Student: The target is a DUF3574 domain-containing protein from Gammaproteobacteria: MIIKTGLMAGALLLLAGCNAPSHSTADNTCKADNQMQQTTLYFGLNRPAGEAITGQEWQQFVDQDVTPRFRDGLTVFDARGQWLGNDGKVARESSKALMLIHGKDARSESNIEALRGIYKQRFAQESVMRVDQPVCVQF

The starting binder is a nanobody: QLQLVESGGGLVQAGGSMRLSCAASGSISDKTIGWHRQAPGKQRELVAAIASGAASYDDSVKGRFTISRDNTKNTVYLQMNSLKVEDTAVYYCARSSGWSSTKFGYWGQGTQVTVSS

How does it sit?

Tutor: Every structure and outcome here is a computed prediction, with nothing measured in a lab. Numbering runs sequentially along each chain. The binder's Lys31 and Thr32 in CDR1, with Ser96 in CDR3, converge on target Glu126. CDR2 lies against the target's helical Lys120 and Gln121 and the loops carrying Ala49 and Ala124. CDR3 also reaches target Trp83, Asn86 and Asp87.

Student: How does the first swap, S97D in CDR3, affect the thermodynamic favourability of binding?

Tutor: It is predicted to go up. Serine hydrogen-bonds to target Asn86. Aspartate keeps that bond, adds one to the Asn86 backbone, and rests against Gly85 and Asn86. That fuller engagement seems to outweigh the nearby negative charge of target Asp87. This design becomes the reference, on which the next swap is made.

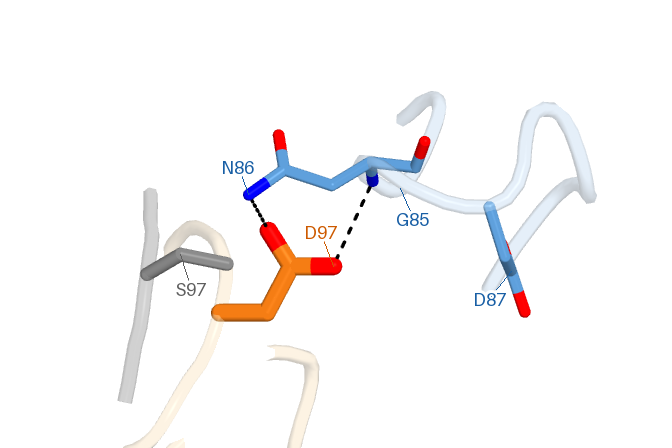
S97D beside target Gly85, Asn86 and Asp87, with the old side chain gray, the new one orange and target residues blue. Dashes in these pictures mark polar contacts in a single prediction; the text counts only contacts that most of the models share.

Student: Should S52R in CDR2 be avoided?

Tutor: Yes, predicted binding drops. Serine hydrogen-bonds to the backbone of target Gln125 and Glu126. Arginine may be too long there, but the complex cannot be placed reliably, so that is a guess.

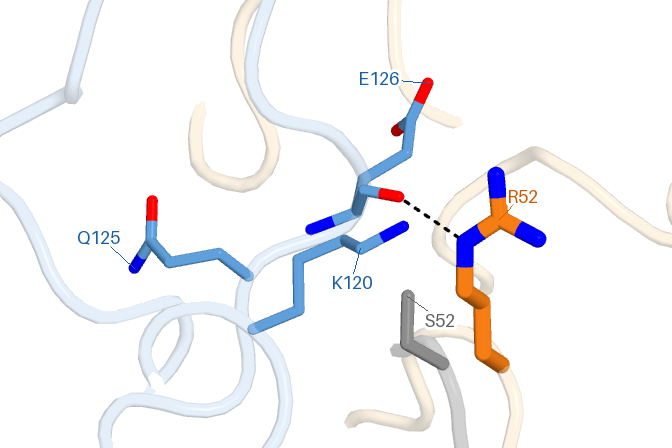
S52R near target Lys120, Gln125 and Glu126.

Student: Any binding benefit from S101W in CDR3?

Tutor: None, it's a predicted liability. Serine rests against target Glu126, whereas tryptophan lies along Asn46, Arg47 and Pro48 and bonds to the Asn46 backbone. Meanwhile, binder Lys31 loses its salt bridge to target Glu126, and binder Thr32 and Ala49 leave target Pro48. The large ring apparently displaces useful contacts.

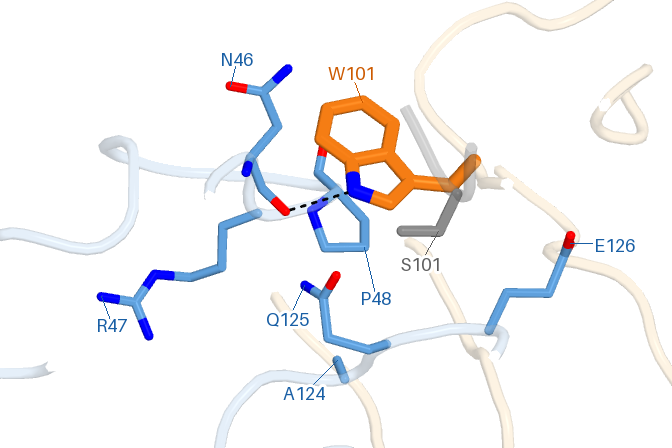
S101W with target Asn46, Arg47, Pro48 and Glu126.

Student: Does the nanobody bind better with G98Y in CDR3?

Tutor: No, it is modelled to bind worse. Glycine grazes target Trp83 and Glu126. Tyrosine finds no lasting partner, and binder Ala49 comes off target Pro48. The loop may need glycine's flexibility.

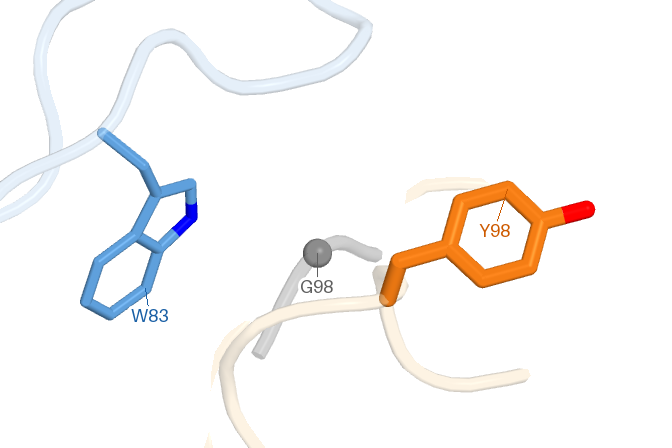
G98Y near target Trp83.

Student: What's your verdict on A55R in CDR2 together with S100H in CDR3: help, hindrance or neither?

Tutor: A large predicted hindrance. In the reference, binder Ala55 skims target Ala124, while Ser100 touches target Trp83 and hydrogen-bonds to Glu93. The variant has no trustworthy placement, so contacts cannot explain the drop, and neither swap can be singled out.

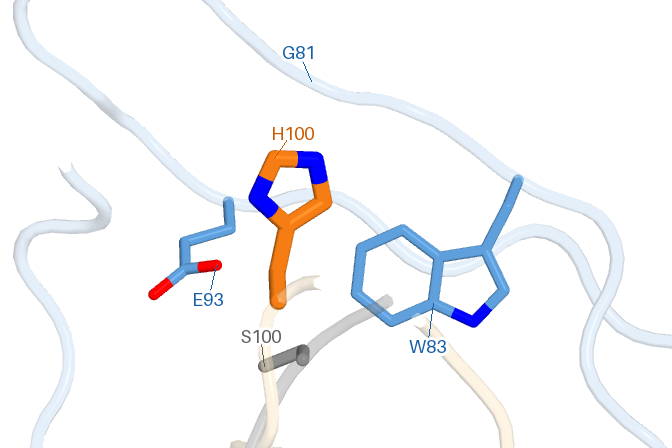
S100H with target Gly81, Trp83 and Glu93.

Student: Do S52H and S100R together make the binder stickier?

Tutor: Yes, stickier in the prediction. His52 keeps serine's bond to the backbone of target Glu126 and leans on that residue, though the Gln125 bond goes. Arg100 stays against target Trp83 and makes a salt bridge with Glu93, where serine has a hydrogen bond. Binder Trp99 also gains a backbone bond to target Ser127. A long, positive side chain plausibly suits an aromatic ring beside an acid, but the credit belongs to the pair. Both join the reference.

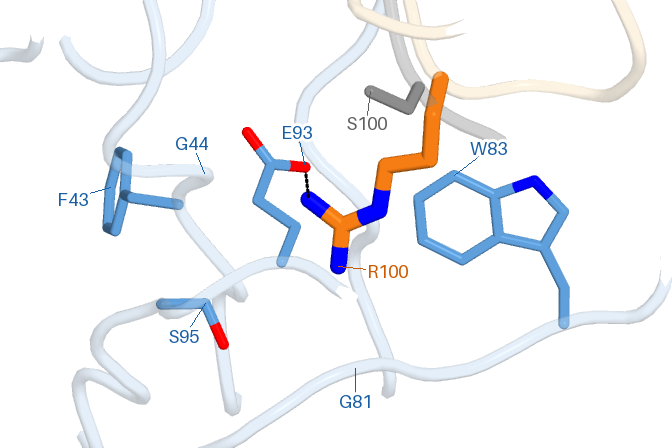
S100R with target Trp83, Glu93 and Ser95.

Student: What does S56Q in CDR2 do to the favourability of binding?

Tutor: It is predicted to fall sharply. Serine nestles against target Ala49 and bonds to its backbone. Glutamine keeps the bond but lies against target Arg47 and Ala124. Hydrogen bonds from binder Thr32 to target Glu126 and binder Asp97 to target Asn86 disappear, suggesting that the extra length shifts the wider interface.

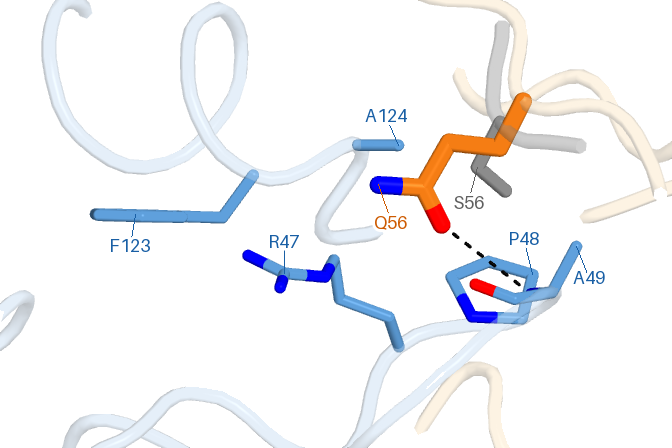
S56Q among target Arg47, Ala49 and Ala124.

Student: Should S56T be avoided?

Tutor: Yes, expected binding drops steeply. Threonine still touches target Ala49 but loses the backbone bond. Binder Asp97 again loses a bond to target Asn86, and Arg100 loses its packing against target Glu93. Even one added methyl group seems too much here.

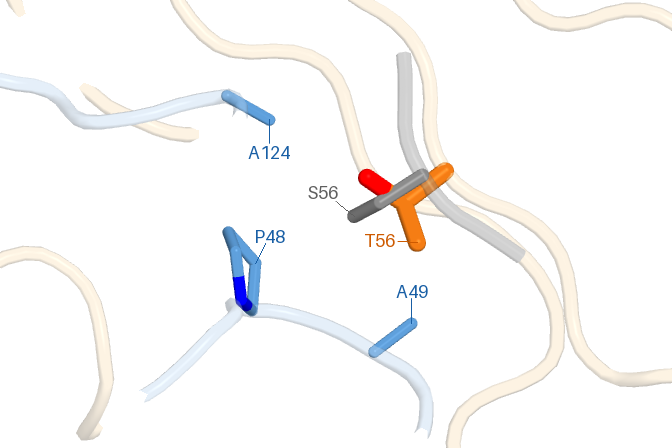
S56T near target Pro48, Ala49 and Ala124.

Student: Is there any benefit from S101G?

Tutor: Yes, a predicted benefit. Serine's contact with target Glu126 gives way to glycine's faint brush with Pro48 and Glu126, so the contacts don't explain the gain. Removing the side chain may relieve crowding or let CDR3 bend more easily. Gly101 is carried forward.

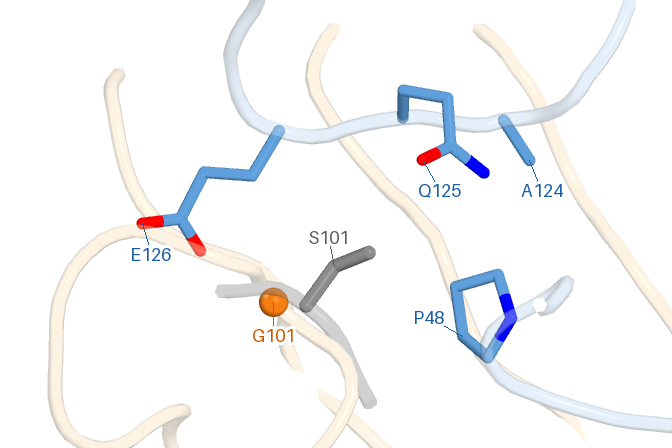
S101G near target Pro48 and Glu126.

Student: Is binding better with T102S in CDR3?

Tutor: No, it is computed to be worse. Threonine sits against target Asn46, while serine only skims Asn46, Trp83 and Glu93. Binder Lys31 also loses its salt bridge. Threonine's methyl group probably helps seat the loop.

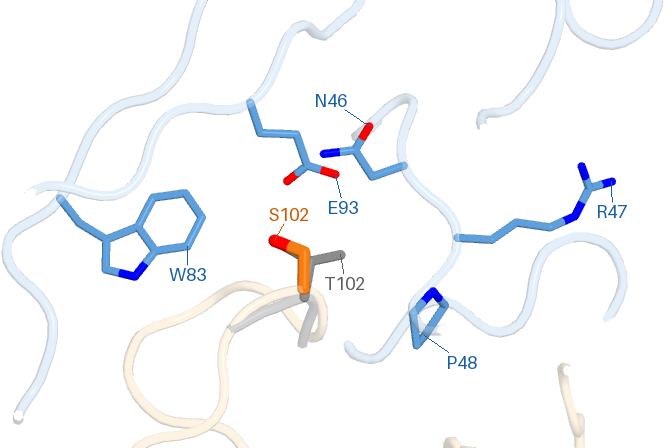
T102S with target Asn46, Trp83 and Glu93.

Student: Is A55V a help, a hindrance or neither?

Tutor: A major hindrance to predicted binding. Both side chains hardly reach target Ala124, and binder Leu46 even gains contact with target Pro48, so the contacts offer no explanation. The earlier round with arginine here also fares badly, which fits a need for something small, though that round includes another swap.

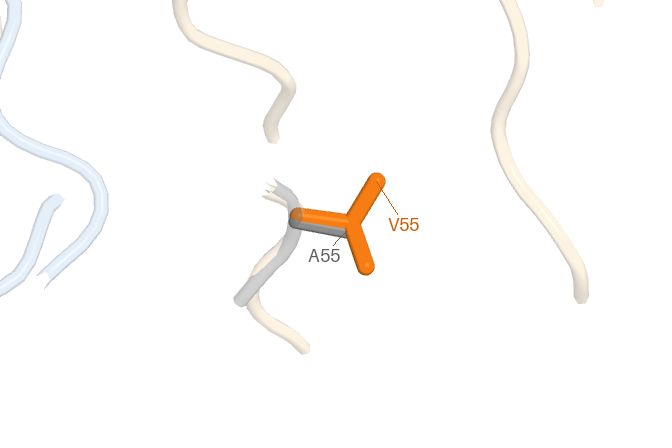
A55V, with no target residue close enough to be drawn.

Student: Does G105P in CDR3 make it stickier?

Tutor: No, it is expected to be far less sticky. Glycine lightly touches target Asn86, and proline holds on to nothing. Binder Thr32 loses its backbone bond to target Glu126, Ala54 leaves target Gln121, and Thr102 leaves target Asn46. Proline's rigid ring may reshape the loop and disturb its neighbours.

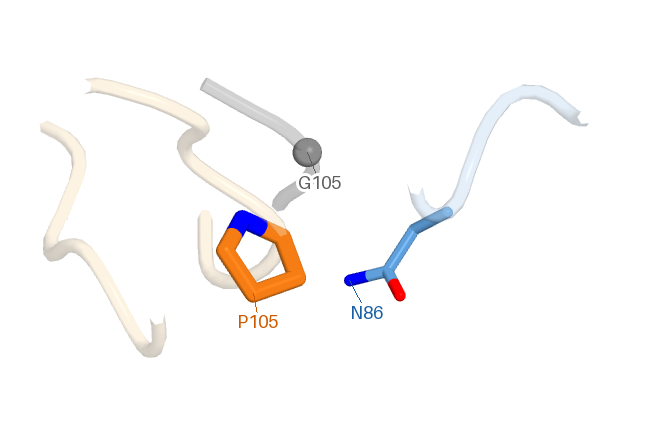
G105P near target Asn86.

Student: How does the favourability of binding respond to G101Y?

Tutor: It goes down in the prediction. Glycine sits loosely by target Pro48 and Glu126, whereas tyrosine meets Gly81 and Trp83 in an altered pose. Despite some new contacts, binder Lys31 loses its salt bridge and Thr32 leaves target Pro48, just as with tryptophan. Bulk here seems to cost CDR1 part of its hold.

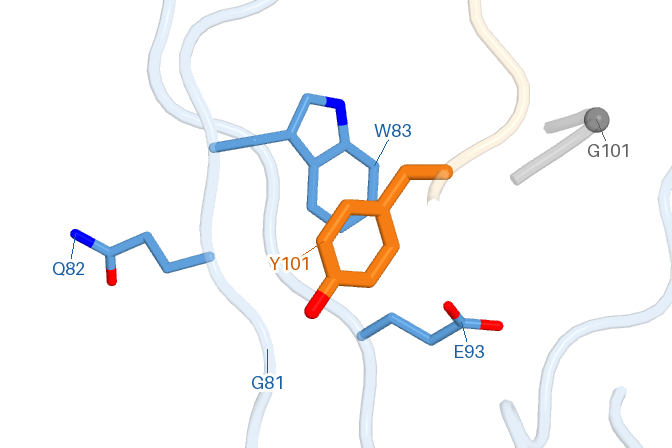
G101Y near target Gly81 and Trp83, with the old binder laid onto the new pose.

Student: Is D30T in CDR1 one to avoid?

Tutor: Not necessarily, as it's predicted to be about neutral. Either residue only grazes target Glu126, although binder Lys31 gains some packing there. The position looks peripheral, and the reference keeps aspartate.

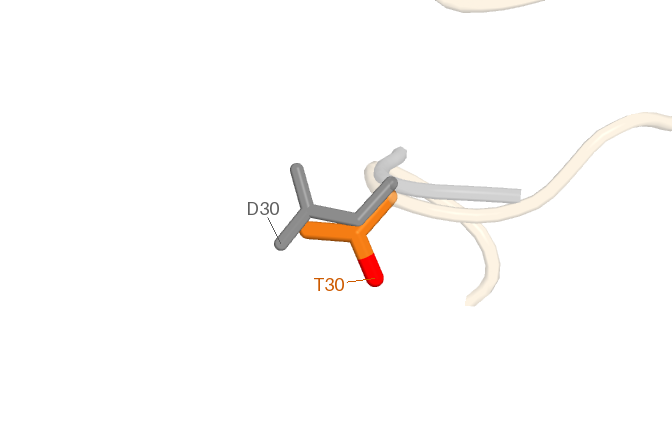
D30T, with no target residue near enough to show.

Student: Does binding gain anything from G105E?

Tutor: Nothing, it's a serious predicted liability. Glutamate presses against target Asn86, which glycine only brushes, but binder Asp97 loses its packing and backbone bond there. Binder Lys31's salt bridge goes too. The new acid may crowd or repel Asp97 and, like proline, it removes glycine's backbone freedom.

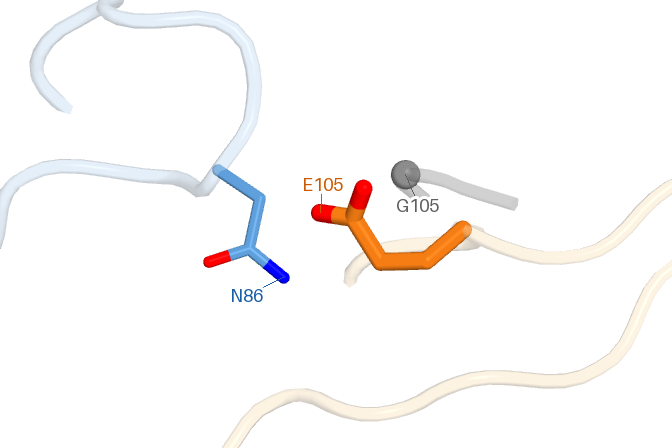
G105E beside target Asn86.

Student: Does it bind the target better with K103H in CDR3?

Tutor: Yes, better as modelled. Lysine lies against target Gly85 and Ala91 and forms a salt bridge with Asp87. Histidine contacts Trp83 and Ala91 and hydrogen-bonds to Asp87. Binder Asp97 gains a bond to target Trp83, despite nearing Asp87, and Thr102 gains one to target Glu93. A compact polar ring seems to suit this partly aromatic, partly acidic patch. His103 enters the reference.

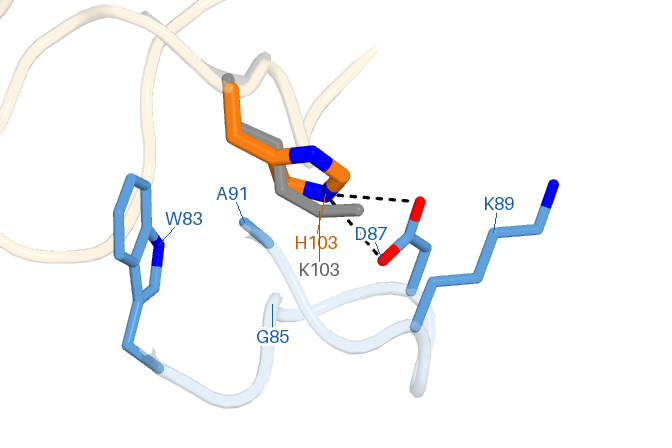
K103H among target Trp83, Gly85, Asp87 and Ala91.

Student: And your verdict on H103F?

Tutor: A large hindrance, by the prediction. Phenylalanine touches target Gly85, Asp87 and Ala91, but gives up the Trp83 contact and cannot hydrogen-bond to Asp87. Binder Asp97 and Arg100 lose bonds to target Trp83 and Ser95, respectively. Histidine's polar nitrogens or smaller size therefore probably matter.

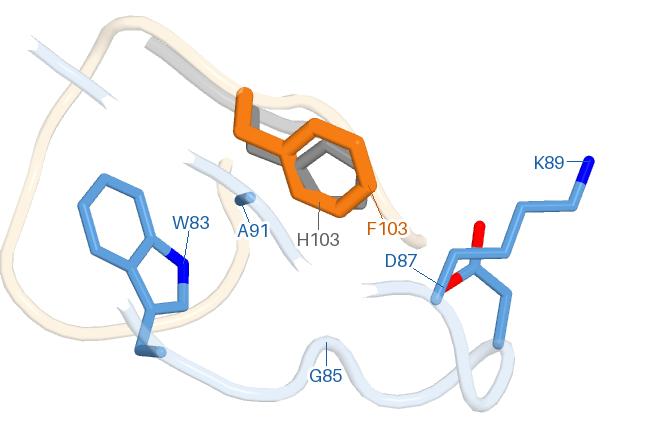
H103F among target Trp83, Gly85, Asp87 and Ala91.

Student: Is the binder stickier with Y106V in CDR3?

Tutor: No, it is predicted to be less sticky. Tyrosine rests on target Asn86, while valine makes no stable contact, and the backbone of binder Gly105 loses its bond to Asn86. Valine is probably too short to reach.

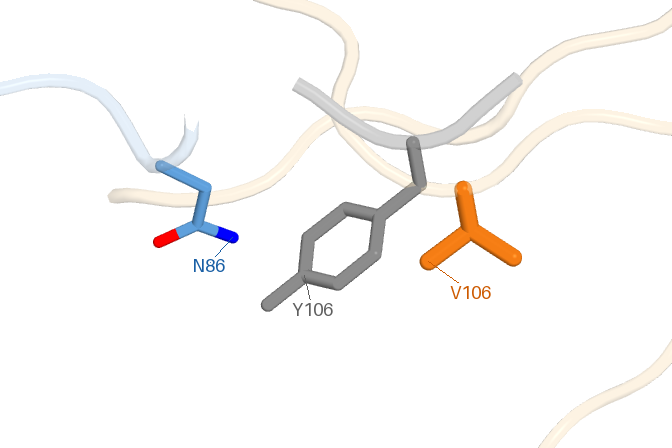
Y106V near target Asn86.

Student: Which design comes out best overall?

Tutor: The one carrying S52H, S97D, S100R, S101G and K103H. It is predicted to bind far better than the start, with a confidently modelled interface. Its sequence is: QLQLVESGGGLVQAGGSMRLSCAASGSISDKTIGWHRQAPGKQRELVAAIAHGAASYDDSVKGRFTISRDNTKNTVYLQMNSLKVEDTAVYYCARSDGWRGTHFGYWGQGTQVTVSS

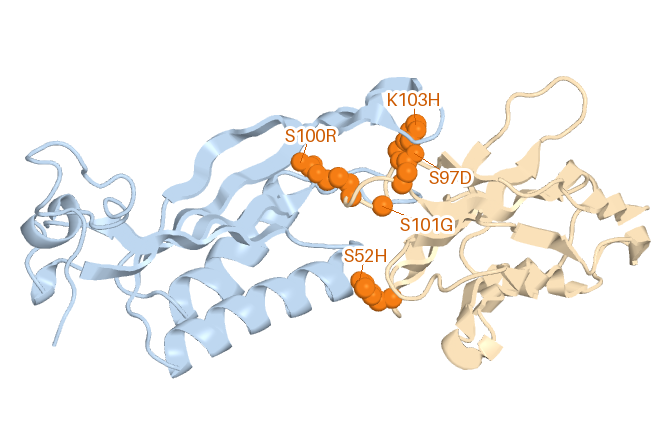
The whole final complex, with the target pale blue, the binder pale orange and side chains that differ from the start as orange spheres.

Student: So what does this target want from a binder?

Tutor: The predictions favor polar partners for its acids, combined with packing around its Trp83. Target Glu126 takes a positive Lys31 and hydrogen bonds from binder Thr32, His52 and Ser96. Target Glu93 pairs with a long, positive Arg100, whose gain is only seen alongside His52, and target Asp87 suits the polar ring of His103. Around target Asn86, they favor a hydrogen-bonding Asp97 and an aromatic Tyr106. They also favor a small Ser56 against target Ala49, and Thr102 against target Asn46.

Elsewhere on the binder, they favor staying small, with alanine at 55 and glycine at 98, 101 and 105. They argue against arginine at 52, phenylalanine at 103, and added bulk that gains local contacts while disrupting those around target Glu126 and Asn86.